User: How can a minibinder cover a site where greasy side chains lie among charged and polar ones, without stranding groups that need hydrogen bonds? The target is a nonstructural protein from unclassified Microviridae, possibly one domain of it.

Target: MFGTKVKHQADLEVFTIFDTKTGSYEIPTLAINHLDLQRQLINMFKNPEQRNNKFLVNAEDYQVFRIATYDRKTGKLEASSMEHICNMHDLRVIAQPSGLVPEAQKTENVTYMTQQ

Starting binder: SKFYSKRIAENLLELLKDMKDEYSLEEIIEILKELIKDYENSPETKEYAKYLKKVLKKVEEAAAQ

A model of the two together, with the target as the first chain:
Amino acid sequence: MFGTKVKHQADLEVFTIFDTKTGSYEIPTLAINHLDLQRQLINMFKNPEQRNNKFLVNAEDYQVFRIATYDRKTGKLEASSMEHICNMHDLRVIAQPSGLVPEAQKTENVTYMTQQ
Amino acid sequence: SKFYSKRIAENLLELLKDMKDEYSLEEIIEILKELIKDYENSPETKEYAKYLKKVLKKVEEAAAQ
Repeated sequence: MFGTKVKHQADLEVFTIFDTKTGSYEIPTLAINHLDLQRQLINMFKNPEQRNNKFLVNAEDYQVFRIATYDRKTGKLEASSMEHICNMHDLRVIAQPSGLVPEAQKTENVTYMTQQ
Repeated sequence: SKFYSKRIAENLLELLKDMKDEYSLEEIIEILKELIKDYENSPETKEYAKYLKKVLKKVEEAAAQ
């Protein structure tokens, strides 16, 4: 596949998350590459403060796409063909290898839940 | 279709290889088994499970060494 985006290792990539229930896309996010983005999401899922994050709780509804590259040397954003990177529920599996999501329901009545 | 299914599996396996130091070998096996179950449950992703199963066998063989 000579002549593809392979040689832009220093460039940033632009990703979005598609919400299949609403049919809309989230605010785009920059990352070094798709591995970097996926690691950021998994690390967010492992953070106890993020246990109510919609991407974790409703992971089945979300799909991750790469939509562009951003060249830090020129400041140019270049749209690419939309590439389906992964499904969010698969990242939830990787973040929680023991399947602990059902155990998260052990919280008490939540009159003091986080105010996010 | 089939090409997109293979690509998503490749991305997941690449991710697991990149993150392997954060997981025990047993945890990697459990992750792969869970992904395979999810992908076998849909006709559109079932071919995907075959690719993941091949990798699971290699990891299990390595764990037995």

Model: It has to match both shape and polarity, since burying a polar group without a partner costs energy. All structures and binding outcomes here are computed predictions, not experimental measurements.

User: What do I8F, E14K and E22I do? In the first helix, I8 touches target H84, E14 hydrogen-bonds to target H34, and E22 pairs with target K46.

Model: Predicted affinity falls, so the start remains the baseline. F8 lies against target D90 instead, both glutamate interactions disappear, and binder N11 loses its bond to the target I85 backbone. Those missing polar links may explain the drop.

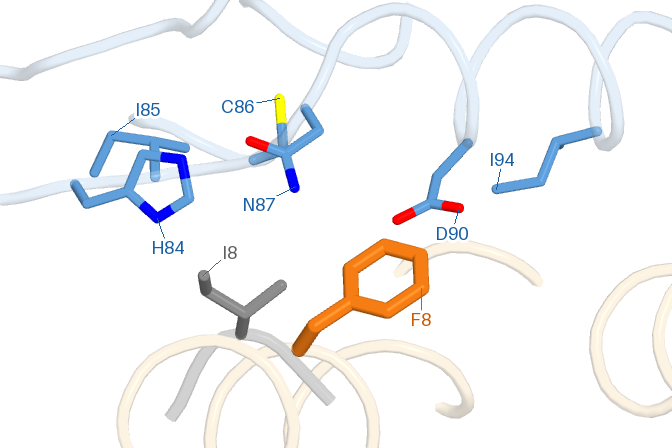
I8F near target H84 and D90, with the old side chain gray, the new one orange and target residues blue. Each close-up shows one of several predicted models, with close polar atoms joined by dashes; the description keeps to bonds found in a majority of the models.

User: And L12E, L15S and L35Y? L12 rests on target D90, L15 on target L35, Q38 and I42, and binder L35 on target D90 and V93.

Model: This design is expected to be a far weaker binder. It has no reliable placement, so new contacts are unknown. Putting a carboxylate near target D90 and removing hydrophobic cover are plausible costs.

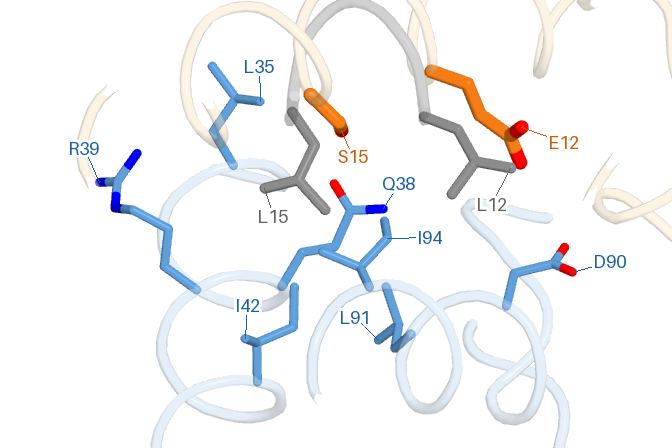
L15S and L12E overlaid on the baseline pose, near target L35, I42 and D90.

User: What about E14Q, Y23W and E27V? E14 bonds to target H34, loop residue Y23 to target K46 and the I94 backbone, and E27 touches target P97.

Model: It comes out far behind in the prediction, with no trustworthy pose. Tryptophan lacks tyrosine's hydroxyl and may be unable to make both bonds, though the other mutations could contribute.

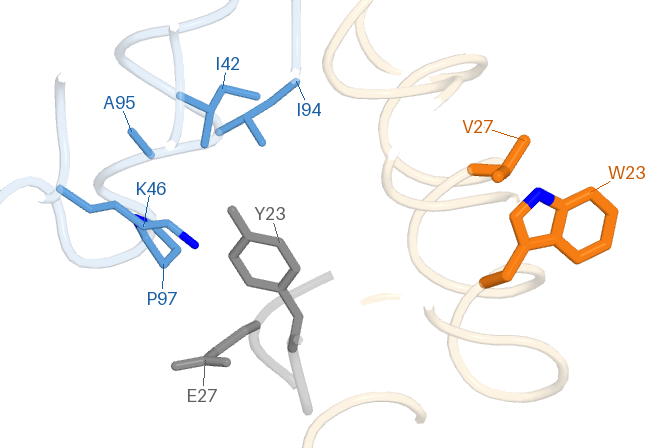
Y23W and E27V overlaid on the baseline pose, near target K46, I94 and P97.

User: L15K, I31L and Y39F? L15 contacts target L35, Q38 and I42; in the second helix, I31 covers target I94 and P97, and Y39 hydrogen-bonds to target D90.

Model: Predicted affinity falls steeply, and the binding arrangement is uncertain. Lysine may bring charge into a largely nonpolar spot, while phenylalanine cannot donate tyrosine's hydrogen bond.

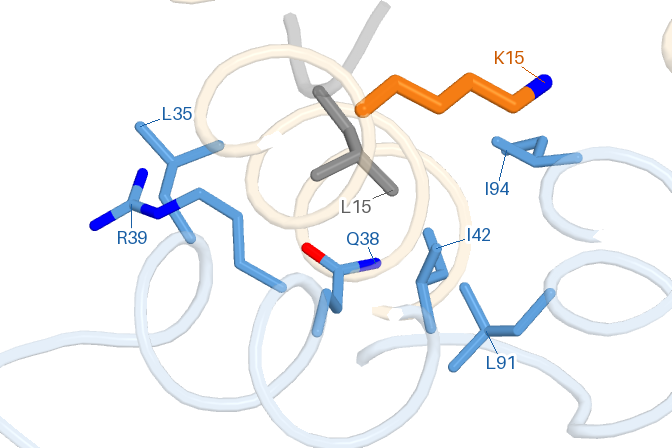
L15K overlaid on the baseline pose, near target L35, Q38 and I42.

User: How about F3K, I8A and A62E? Only I8 has a steady partner, target H84.

Model: This design is predicted to bind more tightly and becomes the baseline. A8 only grazes target H84, and K3 and E62 make no lasting contact. Binder M19 gains target I94 and binder D38 bonds to target H89, though some packing elsewhere is lost. A smaller residue 8 may let the binder settle differently, but no mutation can be credited alone.

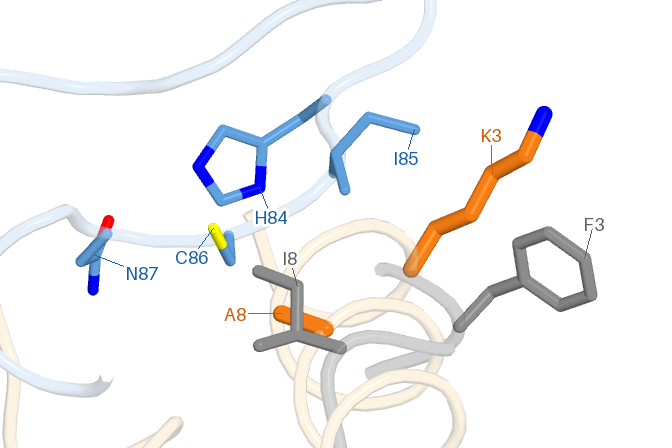
I8A and F3K with target H84 through N87.

User: From there, D18S, M19L and E40Q? D18 forms a salt bridge with target R39, M19 lies on target I42 and I94, and E40 has no steady partner.

Model: Predicted affinity is essentially unchanged, and the baseline stays. S18 hydrogen-bonds to target R39, L19 leans on that arginine, and binder L15 regains target I42. The new contacts may offset the lost bridge.

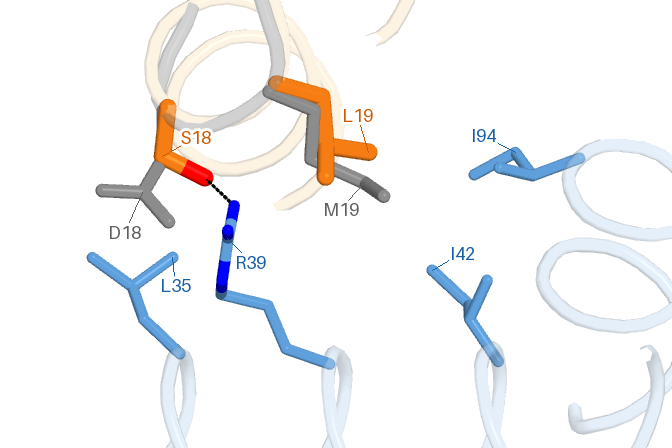
M19L and D18S near target R39, I42 and I94, with the old binder overlaid on the new pose.

User: L25P, D38S and N41D? D38, in the second helix, bonds to target H89; the others lack steady contacts.

Model: It comes out ahead in the prediction, and all three mutations join the baseline. S38 keeps the bond, while P25 and D41 stay off the interface. Binder K3 now meets target Q63, and binder Y4 makes a backbone hydrogen bond with target N87. Removing a negative charge near target D90 might help, though that effect isn't isolated.

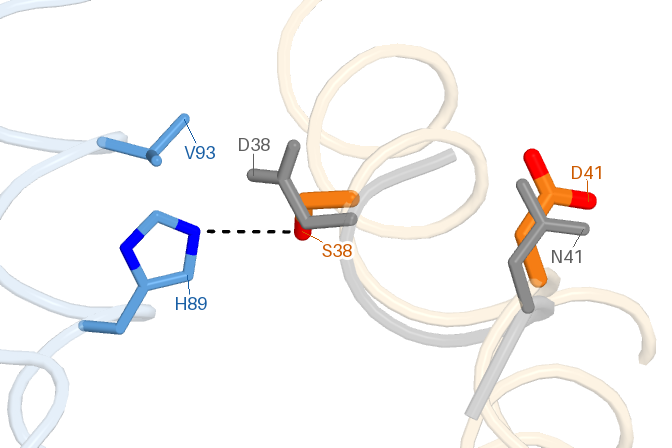
D38S and N41D with target H89 and V93.

User: What follows from S5T, N11Q and M19F? S5 bonds to target H84, N11 bonds to the target I85 backbone, and M19 covers target I42 and I94.

Model: The design is predicted to bind more weakly. T5 lets go, Q11 touches target I85 without bonding, and F19 trades target I94 for R39. Glutamine's extra carbon may misplace the amide against the target's strand.

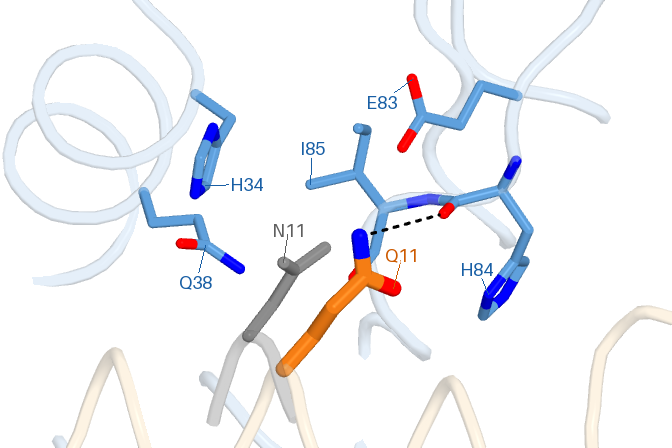
N11Q beside target H34 and I85.

User: And Y4N, L15Y and I31V? Y4 holds target N87, L15 touches target L35 and Q38, and I31 touches target I94.

Model: Predicted affinity falls sharply. Y15 additionally reaches target R39, I42 and I94, but V31 scarcely reaches the target, and N4 moves to target H84, which binder S5 releases. The larger ring's extra contacts apparently cannot compensate.

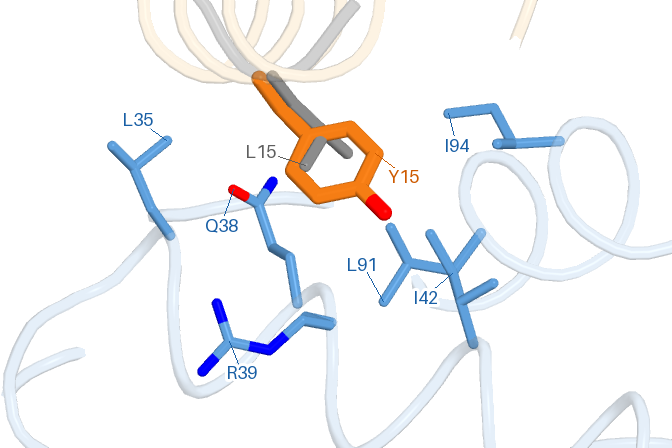
L15Y among target L35, Q38, R39, I42 and I94.

User: D18I, E34R and L35F? D18 pairs with target R39, E34 bonds to target S98, and binder L35 sits on target D90 and V93.

Model: A much weaker binder is expected. The pose shifts: I18 touches target L35, R34 bonds to the backbone of target Q96 and P97, and F35 adds target I94. Losing the salt bridge and binder S38's bond to target H89 may outweigh those gains.

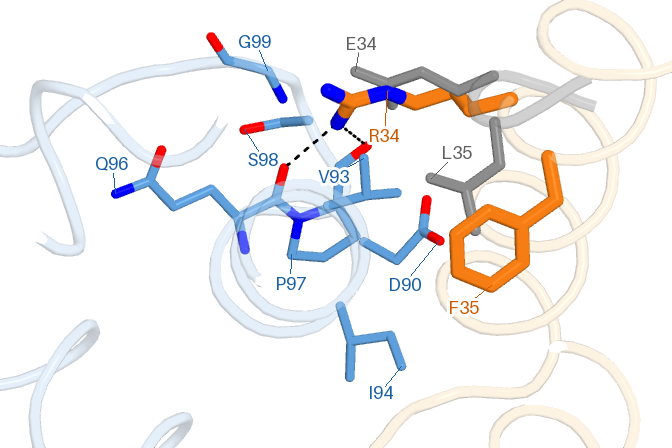
E34R and L35F near target D90, V93, I94, Q96 and P97.

User: What about N11F, L15G and Y48E? N11 bonds to target I85, L15 meets target L35 and Q38, and Y48, in the third helix, bonds to target N87 and D90.

Model: This lands far behind the baseline in the prediction. In a shifted pose, F11 spreads over target H34, E83 and I85, G15 hardly makes contact, and E48 disengages. Glycine probably leaves a gap, and target D90 may repel the glutamate.

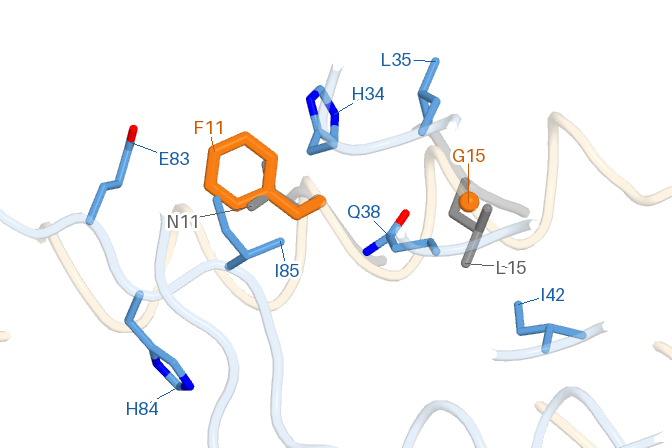
N11F and L15G near target H34, L35, Q38 and I85.

User: L16F, L35M and Y48F? L16 touches target I94, binder L35 touches target D90 and V93, and Y48 bridges target N87 and D90.

Model: It is predicted to bind far more weakly. F16 keeps target I94, M35 swaps target V93 for I94, and F48 only brushes tyrosine's partners. The missing hydroxyl is a likely contributor, however conservative the change looks.

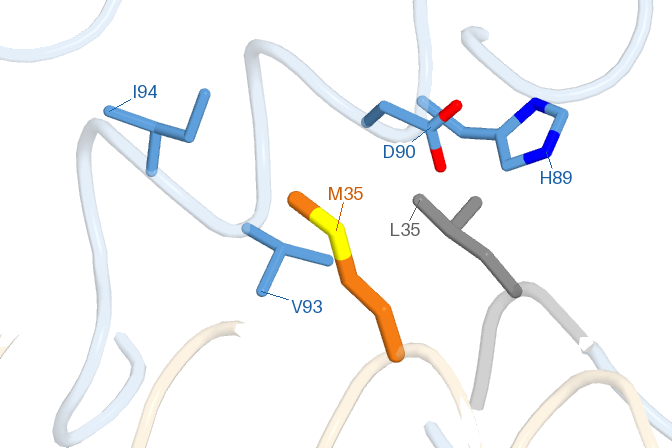
L35M beside target D90, V93 and I94.

User: How do K2Y, E22L and E34T fare? K2 has a backbone hydrogen bond with target H84, E22 now pairs with target R39, and E34 bonds to target S98.

Model: Predicted affinity falls. Y2 and L22 make only glancing contact, and T34 rests on target V93 without bonding to S98. The glutamates seem to supply useful reach and charge.

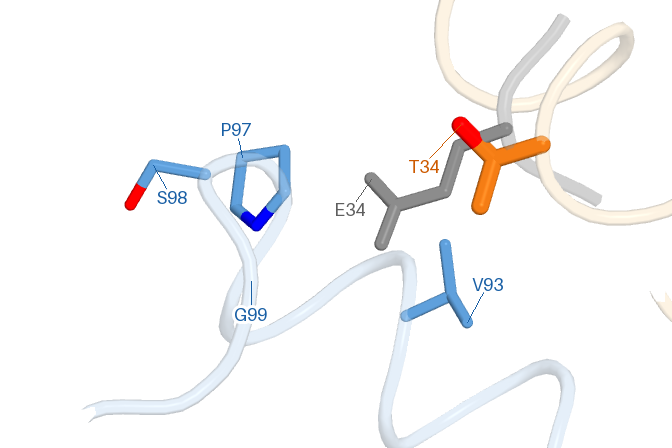
E34T beside target V93 and S98.

User: K2L, E30Y and Y48L? K2 bonds with target H84, E30 grazes target L100, and Y48 bonds to target N87 and D90.

Model: The design comes out far behind in the prediction. L2 finds target E60 and H89, and Y30 finds target P97, but L48 has no steady partner. Added packing appears a poor exchange for the lost hydrogen bonds.

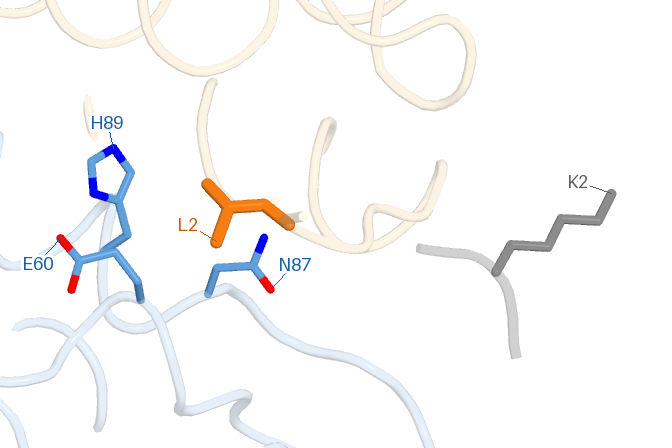
K2L near target E60, N87 and H89, with the old binder overlaid on the new pose.

User: And D18E, S38T and Y48N? D18 pairs with target R39, S38 bonds to target H89, and Y48 to target N87 and D90.

Model: Predicted affinity drops a long way. E18 and T38 lose their bonds, and N48 makes no lasting contact. Similar chemistry is probably insufficient when side-chain length or branching changes.

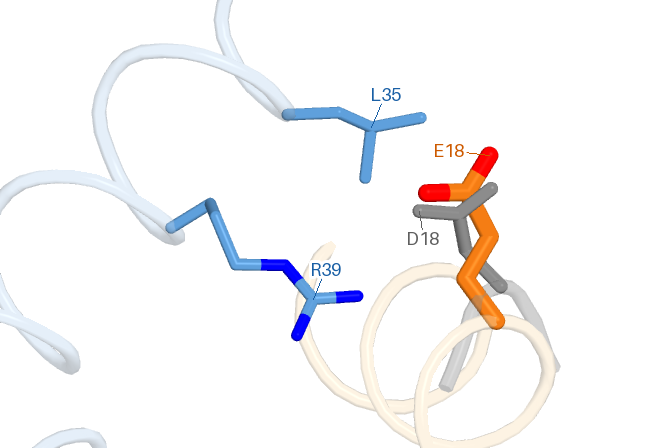
D18E beside target L35 and R39.

User: R7A, N11R and E34P? R7 forms a salt bridge with target E83, N11 bonds to target I85, and E34 to target S98.

Model: This is expected to be a much weaker binder. A7 loses contact, while R11 takes over the bridge but approaches the positive target R66. P34 just skims target V93. Charge repulsion and a proline within the second helix could both hurt.

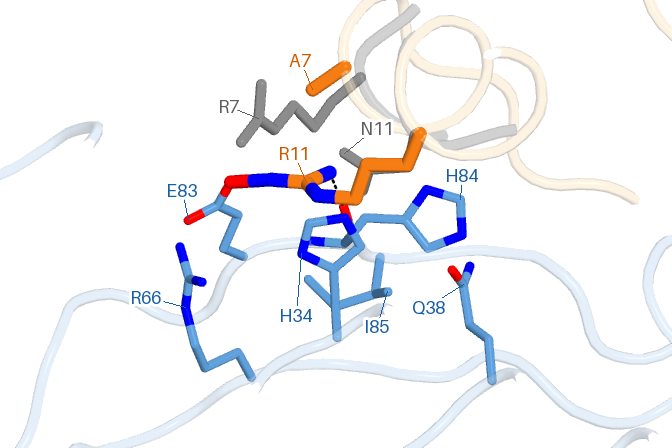
N11R and R7A near target H34, R66 and E83.

User: What of L16D, D18A and M19F? L16 touches target I94, D18 pairs with target R39, and M19 covers target I42 and I94.

Model: Predicted affinity falls greatly. D16 disengages, A18 keeps only a backbone bond, and F19 lies on target R39 and I42. Binder E22 also loses its bridge, so leaving target R39 unpaired and I94 less covered may be responsible.

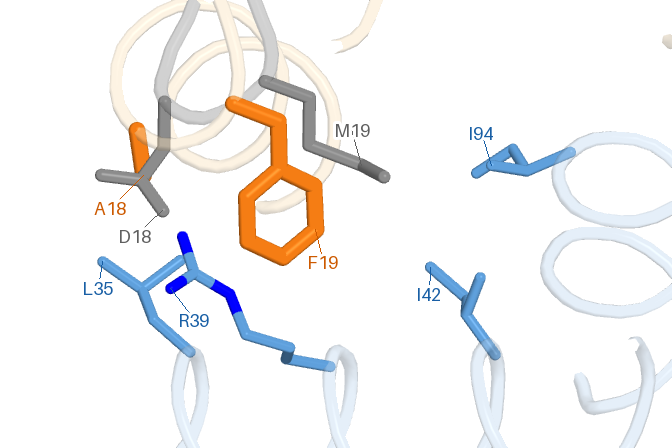
M19F and D18A near target R39, I42 and I94.

User: L16K, D18L and L35F? L16 meets target I94, D18 meets target R39, and binder L35 meets target D90 and V93.

Model: It is predicted to bind much more weakly. F35 adds target I94, but K16 finds no stable partner and L18 barely reaches target R39. Charge and hydrophobicity seem to be reversed from what positions 16 and 18 need.

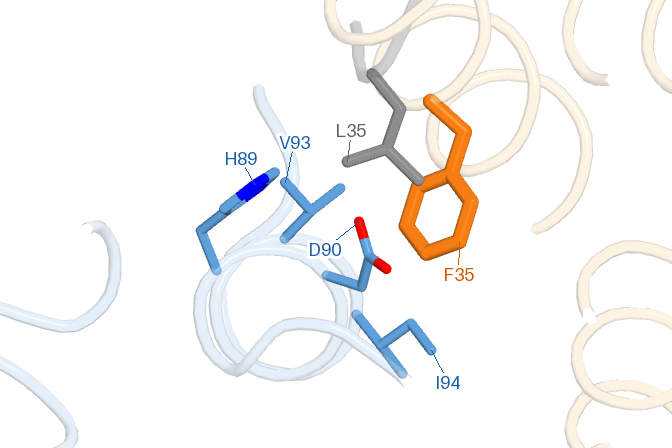
L35F beside target D90, V93 and I94.

User: Which design is best overall?

Model: The one carrying F3K, I8A, A62E, L25P, D38S and N41D. It is predicted to bind far more tightly than the start, with a confidently modelled interface.

Its sequence: SKKYSKRAAENLLELLKDMKDEYSPEEIIEILKELIKSYEDSPETKEYAKYLKKVLKKVEEEAAQ

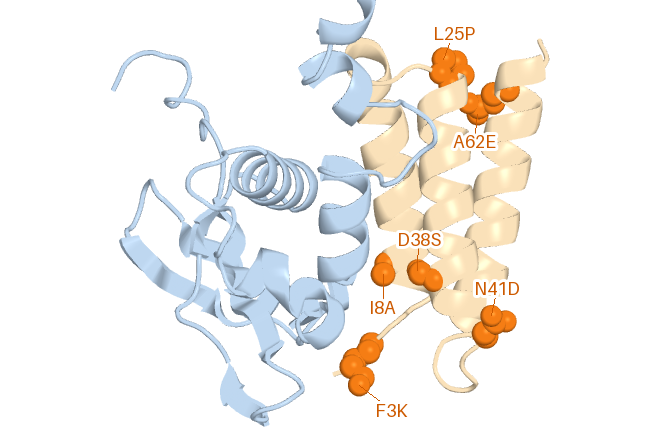
The final complex, with the target pale blue, the binder pale orange and side chains changed from the start as orange spheres.

User: So what does this target want from a binder?

Model: The predictions favor a hydrophobic center ringed by well-fitted polar contacts, although grouped mutations make each preference an inference. In the center, they favor aliphatic side chains: binder L15 against target L35 and Q38, and binder L16, M19, I31 and L35 across target I42, V93 and I94.

Around it, they favor tyrosine hydroxyls, with binder Y23 at target K46 and the I94 backbone, Y39 at target D90, and Y48 at target N87 and D90. Short polar residues suit binder positions 11 and 38, facing target I85 and H89. Binder D18 and E22 pair with target R39, though serine at 18 seems tolerable; binder E34 reaches target S98, and binder R7 pairs with target E83. The binder's N-terminal loop holds target H84 and N87, with a small alanine nearby at position 8.

The predictions argue against charging the center, filling it with aromatic rings, or trading hydrogen bonds for extra packing. Every design that replaces binder L15, L16, L35 or Y48 comes out far behind in the prediction.